The target is the putative antitoxin VapB45-like DNA-binding HTH domain-containing protein from Microbacterium.

Target sequence: MLGLADEYTVPLYSQAEAARIIGEPENTVRNWARGYAYRTTDGPKTSLSLITVSPHPFSRMSVPFVGLAEAYVIASLKKAGVPMQRIRPAVEAIRNEMGTAEALLSERLKTDGSEVLFDYVEGNGLTRSGLAVVRNKQGVIPEVVADYLQTISYVDGLVESFRPIRYGGTVFVDPRINAGRPSFVETGVRIIDVENRVAAGEPIAEVADDYDLDPDEIVRVIAADRAA

Starting binder sequence: MLEEKVLKAMVSLIIELIRLYPEHSEELVSILKKNAGNLDAFIDGIGEFKDKYVTSEEDAKKFKKINNEFSNKIAKYYLEQ

The predicted pose of the binder on its target:
Amino acid sequence: MLGLADEYTVPLYSQAEAARIIGEPENTVRNWARGYAYRTTDGPKTSLSLITVSPHPFSRMSVPFVGLAEAYVIASLKKAGVPMQRIRPAVEAIRNEMGTAEALLSERLKTDGSEVLFDYVEGNGLTRSGLAVVRNKQGVIPEVVADYLQTISYVDGLVESFRPIRYGGTVFVDPRINAGRPSFVETGVRIIDVENRVAAGEPIAEVADDYDLDPDEIVRVIAADRAA
Amino acid sequence: MLEEKVLKAMVSLIIELIRLYPEHSEELVSILKKNAGNLDAFIDGIGEFKDKYVTSEEDAKKFKKINNEFSNKIAKYYLEQ
Repeated sequence: MLGLADEYTVPLYSQAEAARIIGEPENTVRNWARGYAYRTTDGPKTSLSLITVSPHPFSRMSVPFVGLAEAYVIASLKKAGVPMQRIRPAVEAIRNEMGTAEALLSERLKTDGSEVLFDYVEGNGLTRSGLAVVRNKQGVIPEVVADYLQTISYVDGLVESFRPIRYGGTVFVDPRINAGRPSFVETGVRIIDVENRVAAGEPIAEVADDYDLDPDEIVRVIAADRAA
Repeated sequence: MLEEKVLKAMVSLIIELIRLYPEHSEELVSILKKNAGNLDAFIDGIGEFKDKYVTSEEDAKKFKKINNEFSNKIAKYYLEQ
């Protein structure tokens, strides 16, 4: 659809799973995935969702990896303070400024999208200082957004994989590996396999030894996934 | 803020490490004070301490045992929540 390989565009995640991976409420991701109907002089039309979705009538998985990556970038705007009602205008402004529907997936977001990012993050609060922009002069990008984007790996200028910020760099998501299931950077082992064994009562040290993992990294993942 | 049981486990870890490294007690207390609200930062601080001061094979085994007990306490707390 977007010219990316099939594994990047095939549905891999439920909206609940996508929300968990990017650290946002499920309702928030549902709102971003939702299109809505409206009428024009040419008949009914549906507005596009903010993120790429691939609905299938017999599948609960509606979010491909590209949609997950878009949601992750949008989450950075929300975390940076963009109000929910301004998220759609901000995304549309970014895409228009960069001249591409793939703006959120593009490495060019860090440079060509920087003016819009600044306007929506810093300009929403008139009291927000320009000091954050000055401190990030190499990348004219709000600090919180920059923190998210630093966790994204790009190949040929487009998103390849990312390390969800909620796991502090210990976990990655790559649609080519483990069907896009979150996996430990250290070994490529799926975090769910490790979490299930620990939840079943196996001591962390034994699970860690079996998978060649650092017990501290297992603790980080469990804490992140089970924190209220 | 961290839950009381998590903070208690962090304090217990620091106490055990002070027994092993009494000459570094001020640094160990500082790691706890600086990071009492952030488990990830606390784990990072303990890792840095390990890298600096846990040099003998015997101490590495003692450190691993103490750290494994801490890890199990933290995991148990979050899994029972």

Every structure and outcome described here comes from a model's prediction, not from an experiment.

## Step 1: Position 79

Does alanine in place of the binder's Leu79 improve predicted recognition of the target? No, recognition worsens greatly.

Leu79, in the binder's fourth helix, rests against the target's Val198, Ala199 and Ile222. With alanine, the model finds no reliable binding arrangement, probably because a methyl group cannot reach across this nonpolar patch. The starting sequence remains the working design.

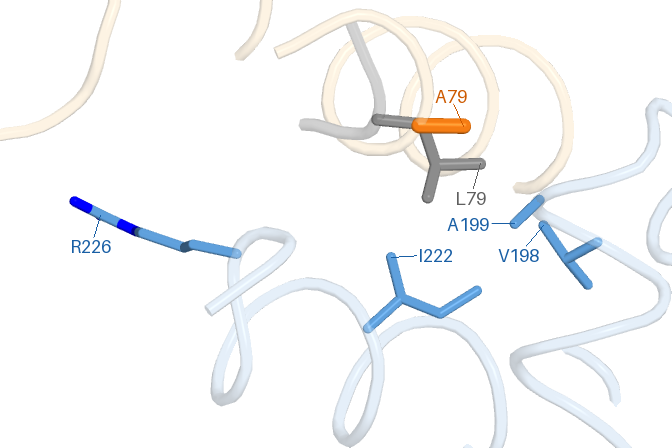
Alanine in place of Leu79 near Val198, Ala199 and Ile222, with the old side chain gray, the new one orange and target residues blue. Throughout, dashed lines are the polar contacts of just the one model drawn; the text goes by what most predictions agree on, which may be fewer bonds.

## Step 2: Positions 73, 75 and 78

Can a variant with glutamate in place of Lys73, isoleucine in place of Ala75 and leucine in place of Tyr78 out-bind the working design? No, it is predicted to fall short.

All three sit in the fourth helix. Lys73 has no lasting target contact, Ala75 meets the target's Ile204, and Tyr78 lies against its Ala223 and Arg226. The variant cannot be placed with confidence, and no single substitution can be blamed. None is kept.

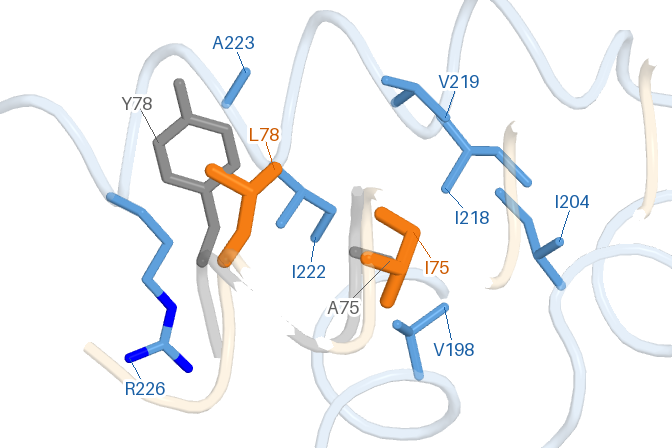
Leucine in place of Tyr78 and isoleucine in place of Ala75, with target residues including Ile204, Ala223 and Arg226.

## Step 3: Positions 43, 67 and 75

Is affinity likely to rise or fall with leucine in place of Ile43, histidine in place of Asn67 and valine in place of Ala75? It is predicted to rise.

Leu43, in the third helix, keeps contact with the target's Asp216 and Arg220, and His67, in the fourth, preserves a hydrogen bond to Asp216. Val75 reaches beyond the target's Ile204 to Val219 and Ile222, while the binder's Asn68 loses Ala205 and Leu79 loses Ile222. Fuller nonpolar packing by valine is a plausible explanation, but its effect is not isolated. All three enter the working design.

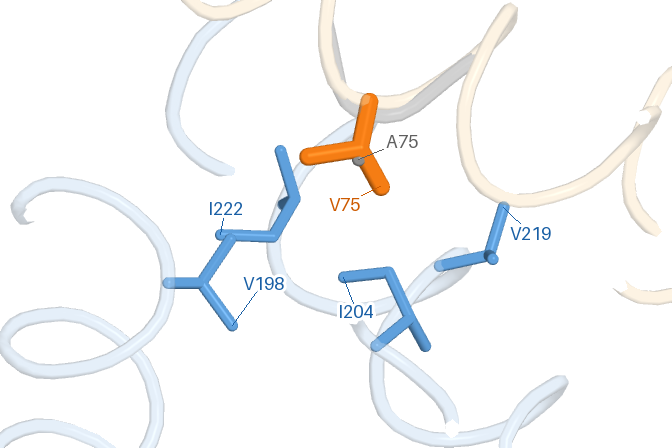
Valine in place of Ala75, with the target's Val198, Ile204, Val219 and Ile222.

## Step 4: Position 71

Is alanine in place of Ser71 enhancing, neutral or detrimental for predicted affinity? It is about neutral.

Ser71, in the fourth helix, only grazes the target's Ile204, Asp216 and Val219, and alanine still brushes Ile204 and Val219. The hydroxyl seems to contribute little. Serine stays.

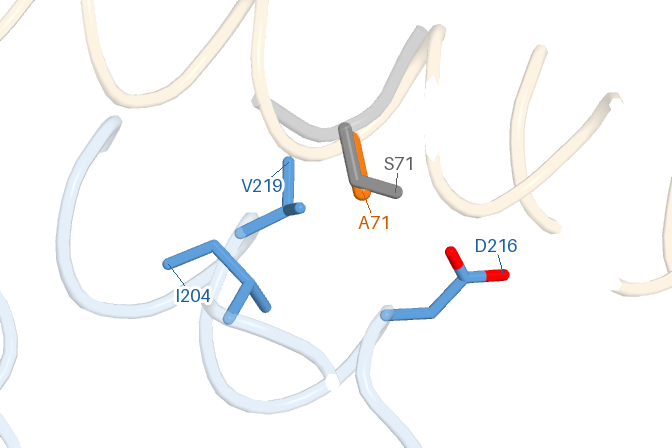
Alanine in place of Ser71, with the target's Ile204, Asp216 and Val219.

## Step 5: Position 78

Is predicted binding weaker or stronger with tryptophan in place of Tyr78? It is weaker.

Tyrosine lies against the target's Ala223, Arg226 and Ala227. Tryptophan gives up Ala227 and reaches Val219 and Ile222, while the binder's Val75 loses Val219. The larger ring may disturb its neighbor's fit. A new salt bridge from the binder's Lys64 to the target's Asp209 and renewed contact between Asn68 and Ala205 do not compensate, so tyrosine stays.

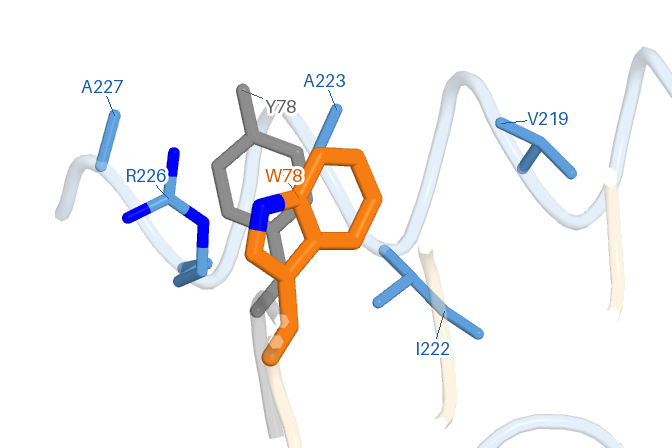
Tryptophan in place of Tyr78, with the target's Val219, Ile222, Ala223, Arg226 and Ala227.

## Step 6: Positions 40, 44 and 78

Do leucine in place of Asp40, glutamate in place of Asp44 and histidine in place of Tyr78 improve predicted recognition? No, it becomes far worse.

Both aspartates, in the third helix, form salt bridges with the target's Arg220. Leucine cannot offer a polar side chain, glutamate moves the charge outward, and histidine shrinks the ring at 78. Any of these could explain why no dependable complex emerges. The working design is unchanged.

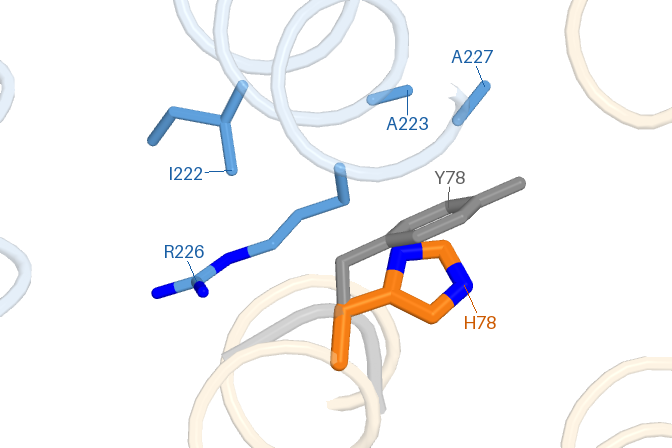
Histidine in place of Tyr78, with the target's Ile222, Ala223, Arg226 and Ala227.

## Step 7: Positions 39, 40 and 64

Can phenylalanine in place of Leu39, glutamate in place of Asp40 and arginine in place of Lys64 produce a tighter binder? No, the prediction falls far short.

Leu39, in the third helix, skims the target's Val219 and Ala223, Asp40 pairs with its Arg220, and Lys64, in the fourth helix, only brushes its Asp209. The variant has no trustworthy placement even though every charge is preserved. Added bulk may be responsible, though the substitutions cannot be separated. All are dropped.

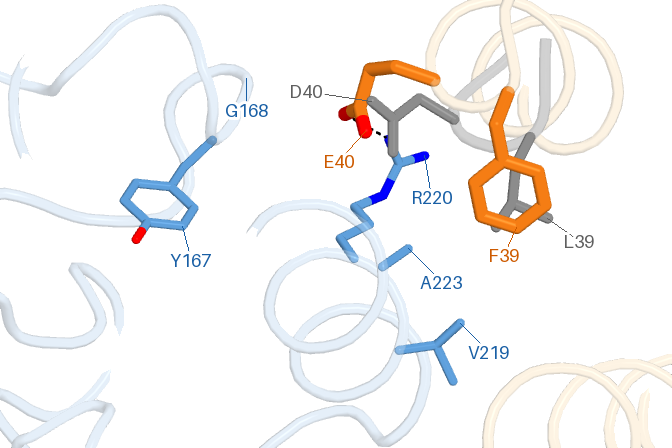
Glutamate in place of Asp40 and phenylalanine in place of Leu39, with target residues including Val219, Arg220 and Ala223.

## Step 8: Positions 39, 78 and 79

Is the binder likely to gain or lose affinity with arginine in place of Leu39, tryptophan in place of Tyr78 and glutamate in place of Leu79? It is expected to lose a great deal.

The model cannot settle on a complex. Charges now replace leucines that faced nonpolar target residues, Val219 and Ala223 for Leu39 and Val198 and Ala199 for Leu79. Burying charge is generally costly, but tryptophan was already unfavorable alone, so the cause may be shared. None is carried forward.

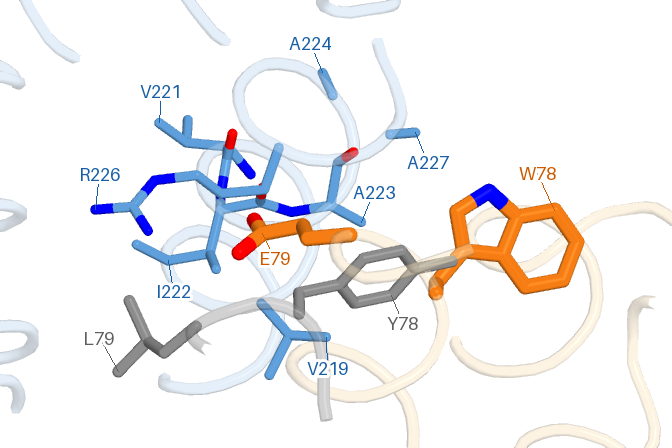
Tryptophan in place of Tyr78 and glutamate in place of Leu79, laid onto the earlier design's pose, with target residues including Ile222, Ala223 and Arg226.

## Step 9: Position 40

How does asparagine in place of Asp40 affect predicted affinity: is it enhancing, neutral or detrimental? It is enhancing.

The binder's backbone keeps its hydrogen bond to the target's Arg220, and the side chain trades a salt bridge for a hydrogen bond to the same arginine. With the binder's Asp44 already pairing with Arg220, a neutral amide may fit at a lower cost in shed water. Asn40 joins the working design.

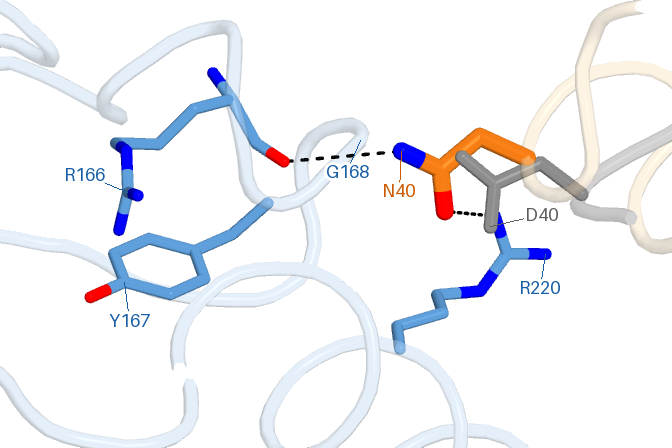
Asparagine in place of Asp40, with the target's Arg166, Tyr167, Gly168 and Arg220.

## Step 10: Position 78

Weaker or stronger: what is predicted with leucine in place of Tyr78? Binding is weaker.

Leucine touches the target's Ile222 and Ala223 but misses Arg226 and Ala227. The binder's Val75 also loses Ile222, and Leu79 loses Ala199. Although its Asn68 regains Ala205 and Asn72 hydrogen-bonds to the target's backbone at Ile204, tyrosine's reach and flat shape appear to matter more. Tyrosine is retained.

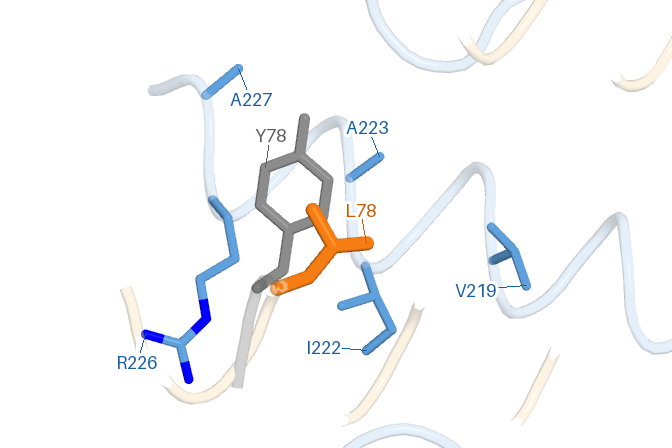
Leucine in place of Tyr78, with the target's Ile222, Ala223, Arg226 and Ala227.

## Step 11: Position 78

Does glutamate in place of Tyr78 confer better predicted recognition? No, recognition deteriorates sharply.

Glutamate could in principle pair with the target's Arg226, yet no convincing complex forms in the model. This suggests that Ala223, Ala227 and the arginine's hydrocarbon stem suit a ring better than an opposite charge. The substitution is dropped.

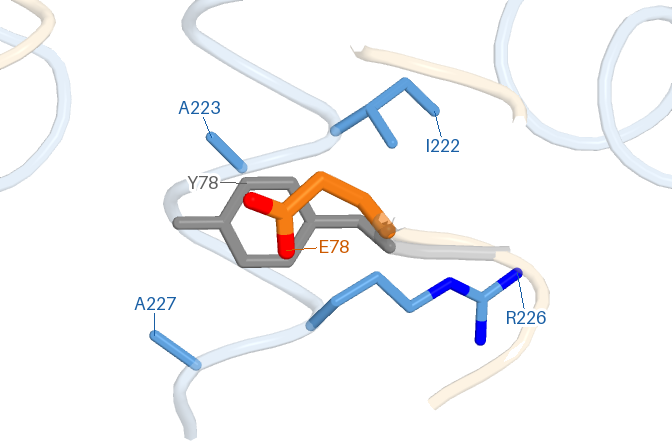
Glutamate in place of Tyr78, with the target's Ile222, Ala223, Arg226 and Ala227.

## Step 12: Position 78

With Asn40 now present, can tryptophan in place of Tyr78 out-bind the working design? No, it is predicted to fall well short.

Tryptophan meets the target's Ile222, Ala223 and Arg226 but again misses Ala227, and both Ile74 and Val75 of the binder lose the target's Val219. Its backbone bonds to Arg226, the binder's Glu3 forms a salt bridge with that arginine, and Asn72 bonds to the backbone of Ile204. These polar gains apparently cannot replace the lost packing. Tyr78 stays.

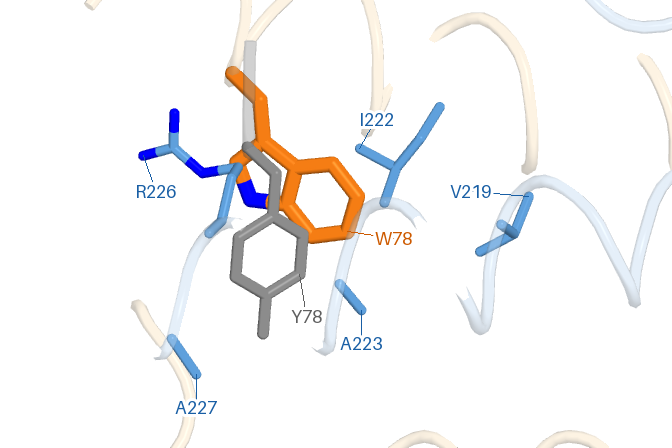
Tryptophan in place of Tyr78, with the target's Val219, Ile222, Ala223, Arg226 and Ala227.

## Step 13: Position 68

Is leucine in place of Asn68 likely to gain or lose affinity? The model expects a gain.

Asn68, in the fourth helix, scarcely reaches the target's Pro215. Leucine settles against Ile204, Ala205 and Pro215, a nonpolar patch that probably suits it better than an amide. The binder's Asn72 also comes to rest on Ile204, and Asn40 on the target's Gly168. Leu68 enters the working design.

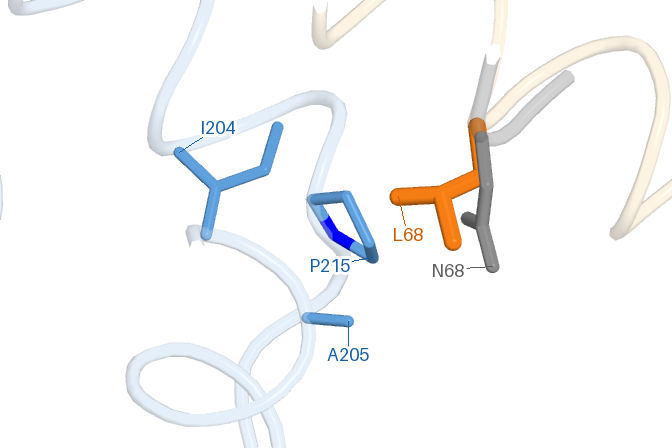
Leucine in place of Asn68, with the target's Ile204, Ala205 and Pro215.

## Step 14: Position 33

Is glutamate in place of Lys33 predicted to be enhancing, neutral or detrimental? It is detrimental.

Neither side chain at this position in the binder's second helix keeps a steady hold on the target, so the contacts do not explain the loss. Lysine stays.

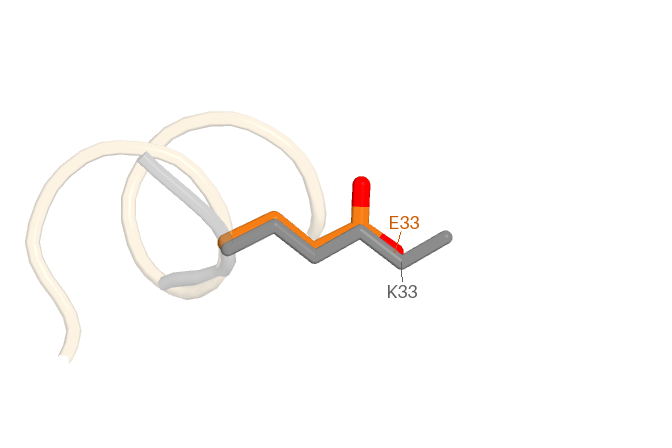
Glutamate in place of Lys33, with no target residue close enough to be drawn.

## Step 15: Positions 39, 40 and 81

Is modelled binding weaker or stronger with alanine in place of Leu39, glutamate in place of Asn40 and methionine in place of Gln81? It is much weaker.

In the working design, Leu39 lightly touches the target's Val219 and Ala223. Asn40 lies against its Gly168 and hydrogen-bonds to Arg220 and the backbone of Arg166, while Gln81, at the binder's tail, bonds to the backbone of Arg226. The variant has no reliable arrangement. Losing either amide could matter, as could shortening Leu39, and none of the substitutions is kept.

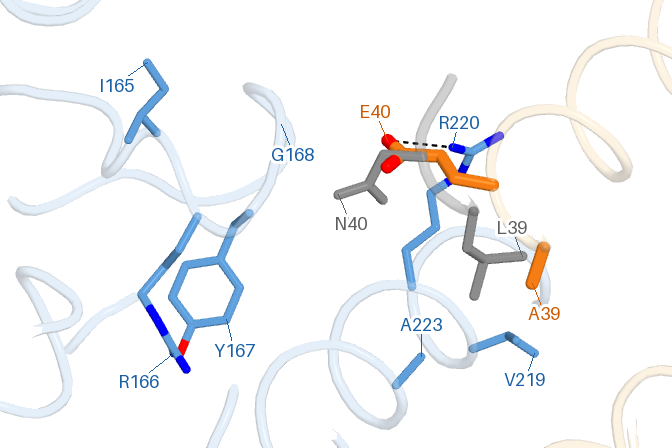
Glutamate in place of Asn40 and alanine in place of Leu39, with target residues including Arg166, Gly168, Val219 and Arg220.

## Step 16: Position 40

Does restoring aspartate in place of Asn40 improve predicted recognition? No, it worsens markedly.

The salt bridge and backbone hydrogen bond to the target's Arg220 return, but the contacts with Arg166 and Gly168 disappear. An amide can donate a hydrogen bond to a backbone carbonyl, which a charged carboxylate cannot, and this may underlie the preference. Asn40 remains.

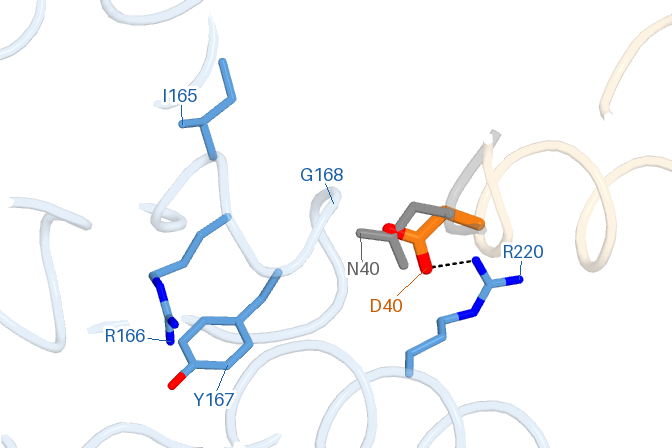
Aspartate in place of Asn40, with the target's Arg166, Tyr167, Gly168 and Arg220.

## Step 17: Position 71

Can tryptophan in place of Ser71 out-bind the working design? No, it is predicted to bind far less well.

Where serine makes only glancing contact, tryptophan presses against the target's Ile204, Pro215, Asp216 and Val219 and hydrogen-bonds to Asp216. However, the binder's Leu68 loses Ile204, Ala205 and Pro215. The large ring seems to displace a better-fitting neighbor, so serine stays.

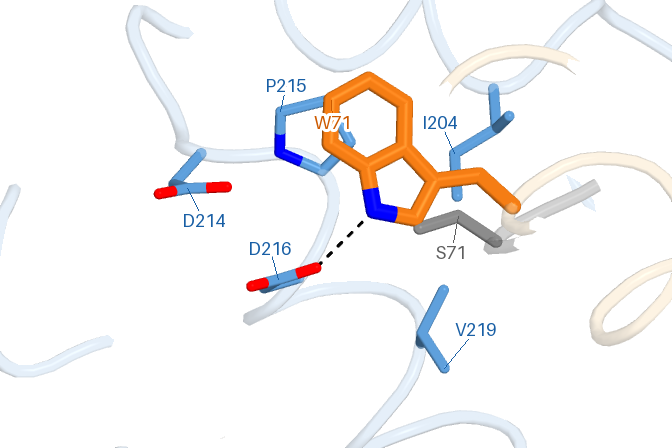
Tryptophan in place of Ser71, with the target's Ile204, Pro215, Asp216 and Val219.

## What the predictions favor

The best design is the one reached in step 13, which adds Asn40, Leu43, His67, Leu68 and Val75 to the starting binder. It is predicted to bind far better than the start, with a confidently modelled interface.

Final binder sequence: MLEEKVLKAMVSLIIELIRLYPEHSEELVSILKKNAGNLNAFLDGIGEFKDKYVTSEEDAKKFKKIHLEFSNKIVKYYLEQ

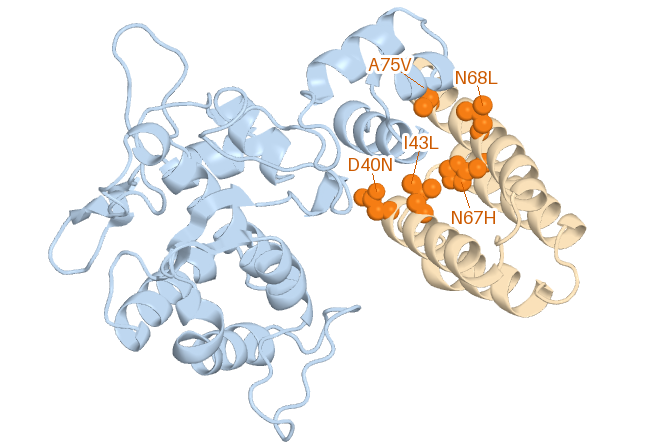
The whole final complex, with the target pale blue, the binder pale orange and the side chains that differ from the start as orange spheres.

The predictions favor a fourth helix that lays well-sized nonpolar side chains along the target. Leu68 covers the target's Ile204, Ala205 and Pro215, Ile74 and Val75 meet its Val219, Val75 and Asn72 meet Ile204, and Leu79 reaches Val198 and Ala199. Tyrosine at 78, across the target's Ala223, Arg226 and Ala227, is preferred to tryptophan, leucine or glutamate. Position 71 does best small, as serine or alanine.

Around the target's Arg220, the predictions favor a neutral amide at binder position 40, which also reaches Arg166 and Gly168. Asp44 supplies the salt bridge and Leu43 the packing, while His67 meets the target's Asp216 and Gln81 bonds to its backbone at Arg226, though none of these four is tested alone.

The predictions argue against shrinking Leu79, placing an acid at 40 or 78, and reversing the charge of Lys33. They also disfavor bulky rings at 71 or 78 that gain contacts at the expense of their neighbors.